Interviewer: The target is a DUF6908 domain-containing protein: MANIYSRIYKKLEGLGVMDVTESVHLKSQGFMDLVIERLQENHYSLTHYFEQNGDLCPDPDMTIKIVPEMKIAEALTYQDQFCYRVVYPDLEHVNIKAKKELNAFLDQWLSNLKEQGFTWYKVPR

The starting nanobody is: QVQLVESGGGLVQAGGSLRLSCAASRSISGLIIMGWYRQAPGKQRELVADILANYLAEYADSVKGRFTIARDNAKNTAYLQMNSLKPEDTAVYYCNALDLGPNRKVLWGQGTQVTVSS

Predicted complex (target, then binder):
């Protein structure tokens, strides 16, 4: 069986996340808009957000690290209007609970995005 | 306003070593990924190395085994030890930081010149 980090990588690849050079704003009928942003080399964010009092609120925003040579990916942060969670709080420590929970959430969220029609097809030539 | 200040660049003969330093002017909130990029004349800027934690450093293939990135989180400082330098390593080296805190931002230094003579 593939581990969760390889599974996340494959789901990101299948959704075209690594093809994003700056950002894309995607819509799917019946769901919150999705923004995919390339933060820098091998780092991306995925954000669903809604408008509240004229402000855009994340629900959620996640940042993700890619290791292409190993074909793995992992969650780094999670944010919504109530909380901010981080997998690596400093250079010496990992929050094991956050690592497990955030990667499990990301793994399922990516499947939901595919089912909801947030597919970033390259237009057939 | 947070700024990144690079130091340690200069002229060195091929086969030599340099150590670059990058200090943040004040504390940065949240998860910080610090790294080094370089740009040679007429080339695009390329990733050299970045580091999230002591065991999560990544390197460009062209520098693996020769360069080592490290950071001192207490000082908000990253270091790039460059050994076995080659003329093709000549470039302006830019420090960057990706602050993944709630108010996410990407920061860039002004750059430091590294010149490797044959």
């Amino acid at each position: 069986m593939a581990n969760i980090y390889s599974r996340i990588y494959k789901k990101l690849e299948g959704l075209g996340v690594m093809d994003v050079t700056e950002s894309v704003h995607l819509k799917s009928q019946g769901f919150m808009d999705l923004v995919i942003e390339r933060l820098q080399e091998n780092h991306y964010s995925l954000t669903h957000y809604f408008e509240q009092n004229g402000d855009l609120c994340p629900d959620p925003d996640m940042t993700i690290k890619i290791v292409p040579e190993m074909k793995i990916a992992e969650a780094l942060t999670y944010q919504d209007q109530f909380c901010y969670r981080v997998v690596y709080p400093d250079l010496e420590h990992v929050n094991i609970k956050a690592k497990k929970e955030l990667n499990a959430f990301l793994d399922q969220w990516l499947s939901n995005l595919k089912e909801q029609g947030f597919t970033w097809y390259k237009v057939p030539r | 306003q947070v700024q990144l200040v690079e130091s340690g660049g200069g002229l060195v003969q091929a086969g030599g070593s340099l150590r670059l330093s990058c200090a943040a002017s004040r504390s940065i909130s949240g998860l910080i990924i610090m790294g080094w990029y370089r740009q040679a004349p007429g080339k695009q800027r390329e990733l050299v190395a970045d580091i999230l934690a002591n065991y999560l450093a990544e390197y460009a293939d062209s520098v693996k085994g020769r360069f080592t990135i490290a950071r001192d989180n207490a000082k908000n400082t990253a270091y790039l030890q460059m050994n076995s330098l080659k003329p093709e390593d000549t470039a302006v080296y830019y420090c960057n930081a990706l602050d993944l805190g709630p108010n996410r931002k990407v920061l860039w230094g002004q750059g430091t010149q590294v010149t490797v003579s044959s």

Where do they meet?

Designer: Mainly on the target's strands, from E37 to V86, and its loop carrying Y88 and L91. Numbering is sequential along each chain, with no antibody scheme. Every structure and binding effect here is computed, not measured.

Interviewer: What does the nanobody mutation I33L do?

Designer: I33, in CDR1, rests against target H43. The mutant is a poorer predicted binder than the start. Leucine still meets H43, but binder R104 loses target E37 and L39, so the different branching may shift the fit.

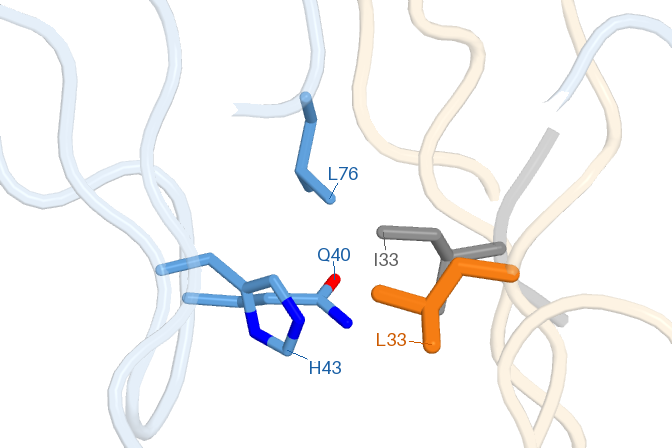
I33L near target Q40, H43 and L76, with the old side chain gray, the new one orange and target residues blue. Throughout, dashed lines are the polar contacts of just the one model drawn; some don't hold up in repeat predictions, and the text doesn't count them.

Interviewer: And I33S, N54V, L56V and P102S together?

Designer: The original residues contact target H43, L91, Y88 and Y84, respectively. Predicted affinity is far lower. No reliable complex emerges, and no single mutation can be blamed from this mutant.

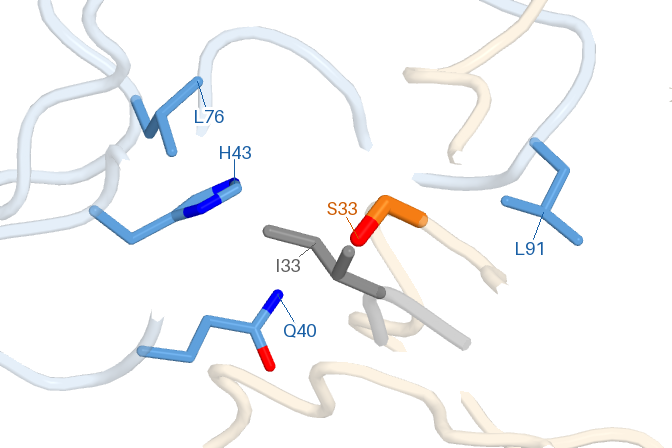
I33S with target Q40, H43, L76 and L91.

Interviewer: What about R104Y?

Designer: This CDR3 arginine forms salt bridges with target E37 and D61, hydrogen-bonds to S45 and touches L39 and T63. The mutant scores far below the start, with no dependable placement. The acidic patch probably needs a positive charge that tyrosine cannot supply.

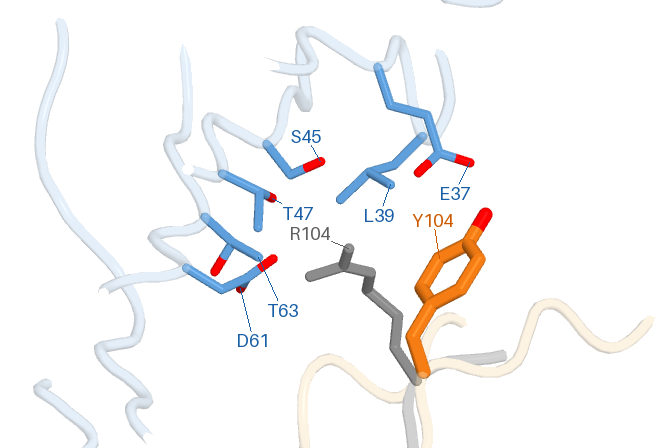
R104Y laid onto the earlier pose, beside target E37, S45 and D61.

Interviewer: How do L56F, E58H, N96L and P102K fare together?

Designer: L56 touches target Y88, E58 pairs with target K65, N96 hydrogen-bonds to target Q40, and P102 meets target Y84. The set is predicted to be very damaging, and its docking is uncertain. Losing two polar interactions could matter, though neither is tested alone.

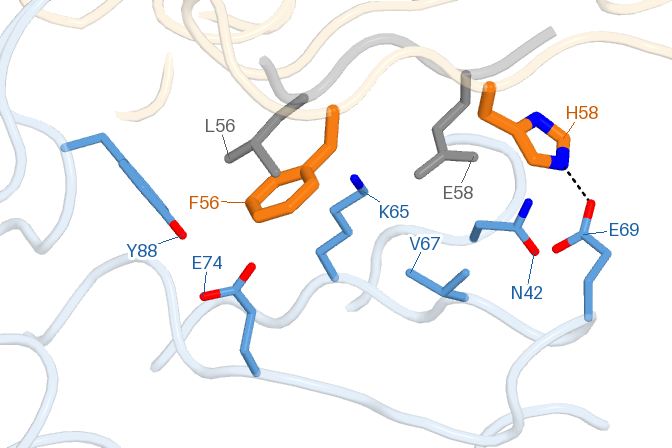
E58H and L56F with target K65, V67, E69 and Y88.

Interviewer: And L52I, in CDR2?

Designer: L52 lies against target Y88. The mutation is predicted to diminish binding. Isoleucine keeps Y88 and adds target K65 and L76, but binder R104 loses its salt bridge to target E37, which may offset those gains.

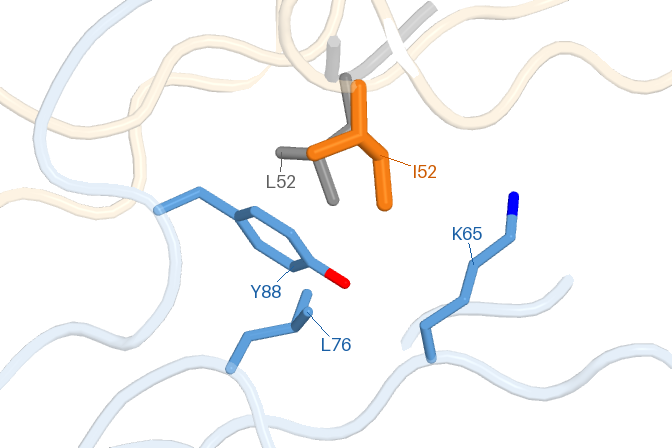
L52I with target K65, L76 and Y88.

Interviewer: What happens with L98H?

Designer: L98, in CDR3, nestles among target L39, Q40 and H43. This is a far poorer predicted binder, and it cannot be placed reliably. A polar ring probably suits that niche less than leucine does.

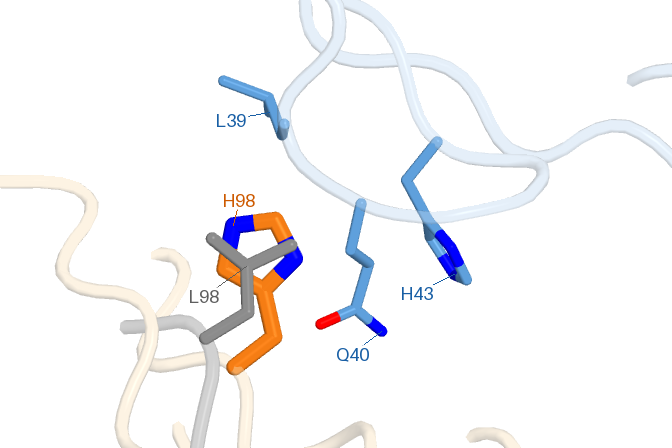
L98H with target L39, Q40 and H43.

Interviewer: And I33S alone?

Designer: That replaces the isoleucine against target H43, and predicted affinity is far lower. Serine only grazes target Q40 and H43, CDR2 contacts rearrange, and binder L98 loses target L39. Taken with I33L, this suggests that both bulk and shape matter.

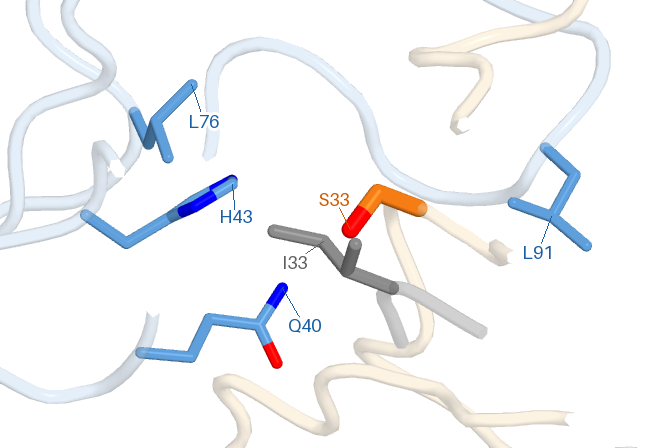
I33S alone, with target Q40, H43, L76 and L91.

Interviewer: What about L31N?

Designer: L31, in CDR1, has no consistent target contact. The mutant scores above the start and becomes the best design so far. Asparagine hydrogen-bonds to target Y84 and touches V86. That apparently outweighs binder R104 losing its bonds to target E37 and S45, and binder D61 nearing the likewise negative target E69.

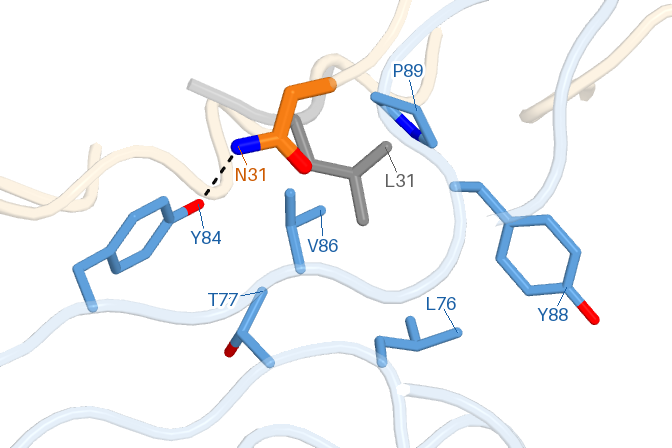
L31N with target Y84, V86, Y88 and P89.

Interviewer: Suppose G30P, N54I, D99L and P102R are added to it?

Designer: G30 skims the target loop from Y88 to L91, and D99 has no lasting partner. N54 touches target L91 and shares a backbone hydrogen bond with it. P102 meets target Y84, and its backbone bonds to target Q79. The set is predicted to boost binding, so all four join N31 in the best design so far.

P30 now rests on target D90, I54 and R102 keep the old contacts, and L99 remains unengaged. Binder N73 gains contact with target D90 and a bond to L91's backbone, binder R104 regains target S45, and binder L100 loses target L76. Proline may steady CDR1, but the credit cannot be assigned to one mutation.

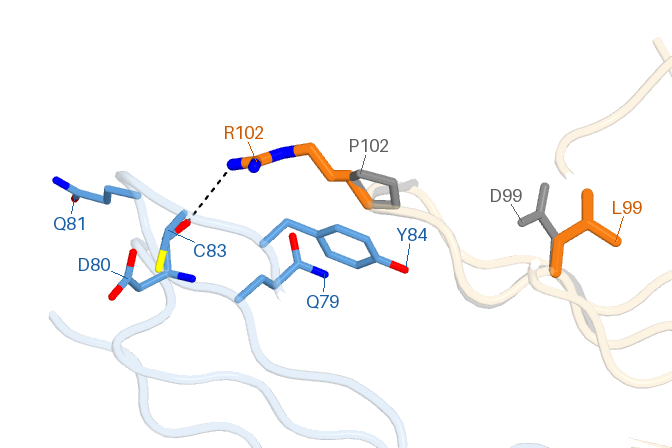
P102R and D99L with target Q79, D80 and Y84.

Interviewer: From there, what does N31W do?

Designer: N31 hydrogen-bonds to target Y84, touches V86 and now shares a backbone bond with P89. The mutant scores far below the best design so far. Tryptophan touches all three but makes neither bond, and binder N73 loses its recent gains. A small polar side chain seems to fit better than a bulky one.

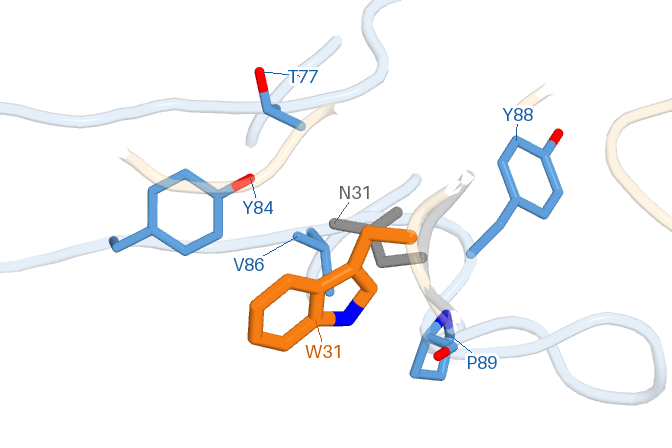
N31W with target Y84, V86 and P89.

Interviewer: And G101Q?

Designer: G101, in CDR3, brushes target Q79 and Y84. Predicted affinity is about the same, so glycine stays. Glutamine only grazes Y84, probably too lightly to matter.

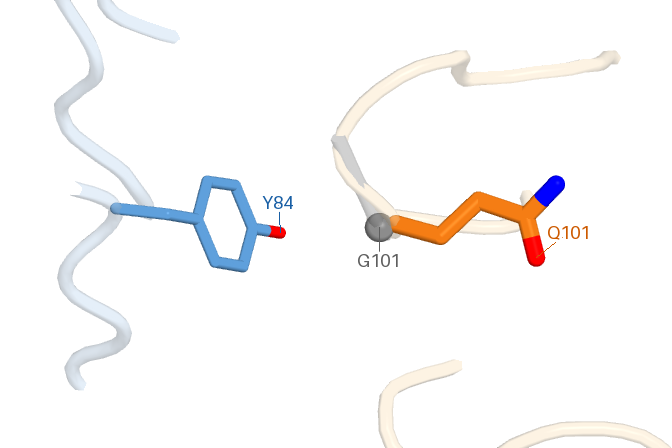
G101Q with target Y84.

Interviewer: How about D50Q?

Designer: D50, in CDR2, has marginal contact with target H43. The mutation is predicted to be damaging. Glutamine scarcely reaches target Q40 and H43, while binder Y37 loses target E41 and binder E58 loses its close fit against target K65 and V67. The cost may therefore be indirect.

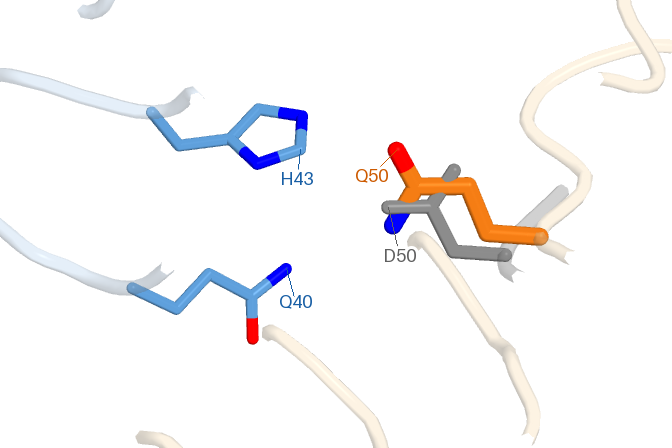
D50Q with target Q40 and H43.

Interviewer: What does L98F do?

Designer: L98 still sits among target L39, Q40 and H43. Predicted affinity is lower with phenylalanine. It touches the same residues, so the contacts don't explain the drop, though a rigid ring may fit awkwardly, as with histidine.

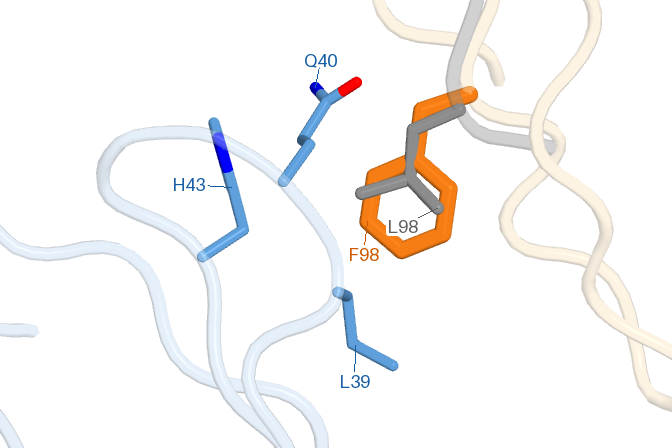
L98F with target L39, Q40 and H43.

Interviewer: And R104S?

Designer: R104 now has a salt bridge to target D61, a hydrogen bond to S45 and contact with T63. The mutant is a poorer predicted binder. Serine touches only target L39, and binder N31 loses its backbone bond to target P89. Arginine's reach and charge are probably both missed.

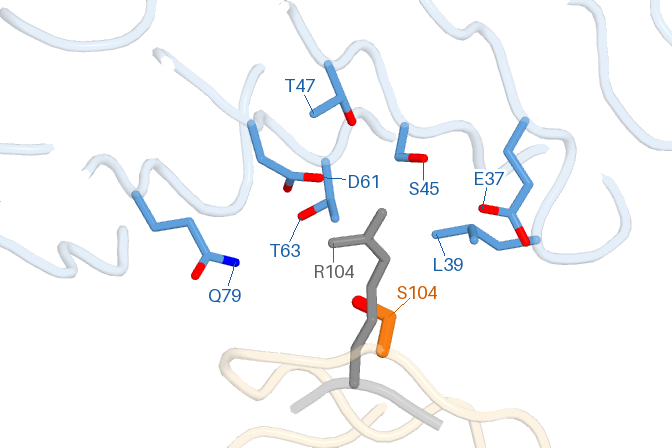
R104S with target L39, S45, D61 and T63.

Interviewer: What about R104L?

Designer: It replaces the same arginine facing target S45, D61 and T63, and is predicted to diminish binding sharply. No trustworthy arrangement emerges. Leucine, tyrosine and serine all lack the charge, but hydrophobic bulk may suit this polar patch even less than a small hydroxyl does.

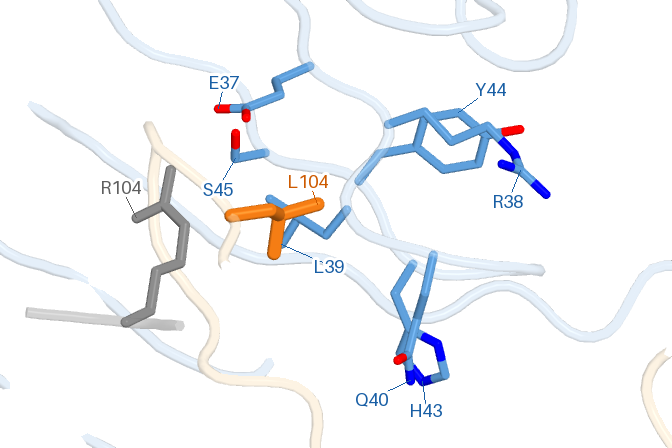
R104L laid onto the earlier pose, beside target E37, L39 and S45.

Interviewer: And I54K?

Designer: I54, in CDR2, touches target L91, and their backbones hydrogen-bond. The mutation is predicted to be tolerated without a clear gain, so isoleucine stays. Lysine keeps both contacts and adds a salt bridge to target E92, perhaps offset by binder N73 losing target D90 and its bond to L91.

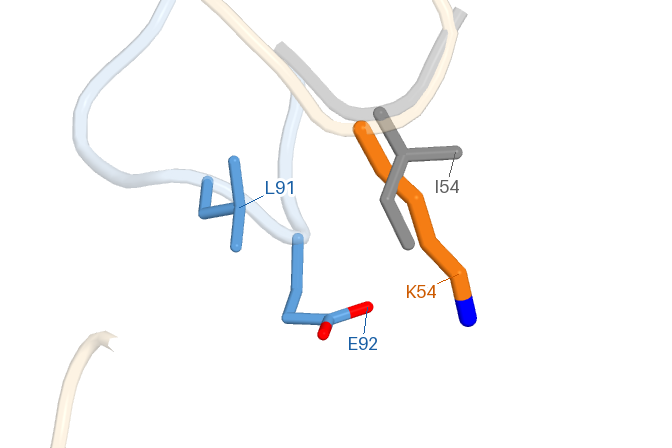
I54K with target L91 and E92.

Interviewer: Which design is best overall?

Designer: The one carrying G30P, L31N, N54I, D99L and P102R, a far better predicted binder than the start, with a confidently modelled interface: QVQLVESGGGLVQAGGSLRLSCAASRSISPNIIMGWYRQAPGKQRELVADILAIYLAEYADSVKGRFTIARDNAKNTAYLQMNSLKPEDTAVYYCNALLLGRNRKVLWGQGTQVTVSS

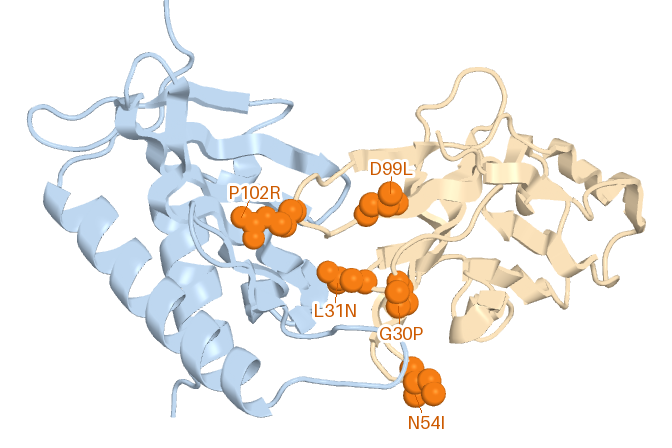
The final complex, with the target pale blue, the binder pale orange and side chains that differ from the start as orange spheres.

Interviewer: What does this target want from a binder?

Designer: The predictions favor arginine at 104, reaching target D61 and S45, and asparagine at 31, hydrogen-bonding to target Y84. They favor closely fitting aliphatic side chains: isoleucine at 33 and leucine at 98 around target H43, and leucine at 52 against target Y88. Aspartate is preferred to glutamine at 50, and P30, I54, L99 and R102 are supported as a group.

There is some latitude at 101, which hardly reaches the target, and at 54, whose hydrogen bond uses the backbone. The predictions argue against removing the charge at 104, putting rings at 98 or bulky hydrophobic residues at 31, shrinking 33, and changing the branching at 33 or 52.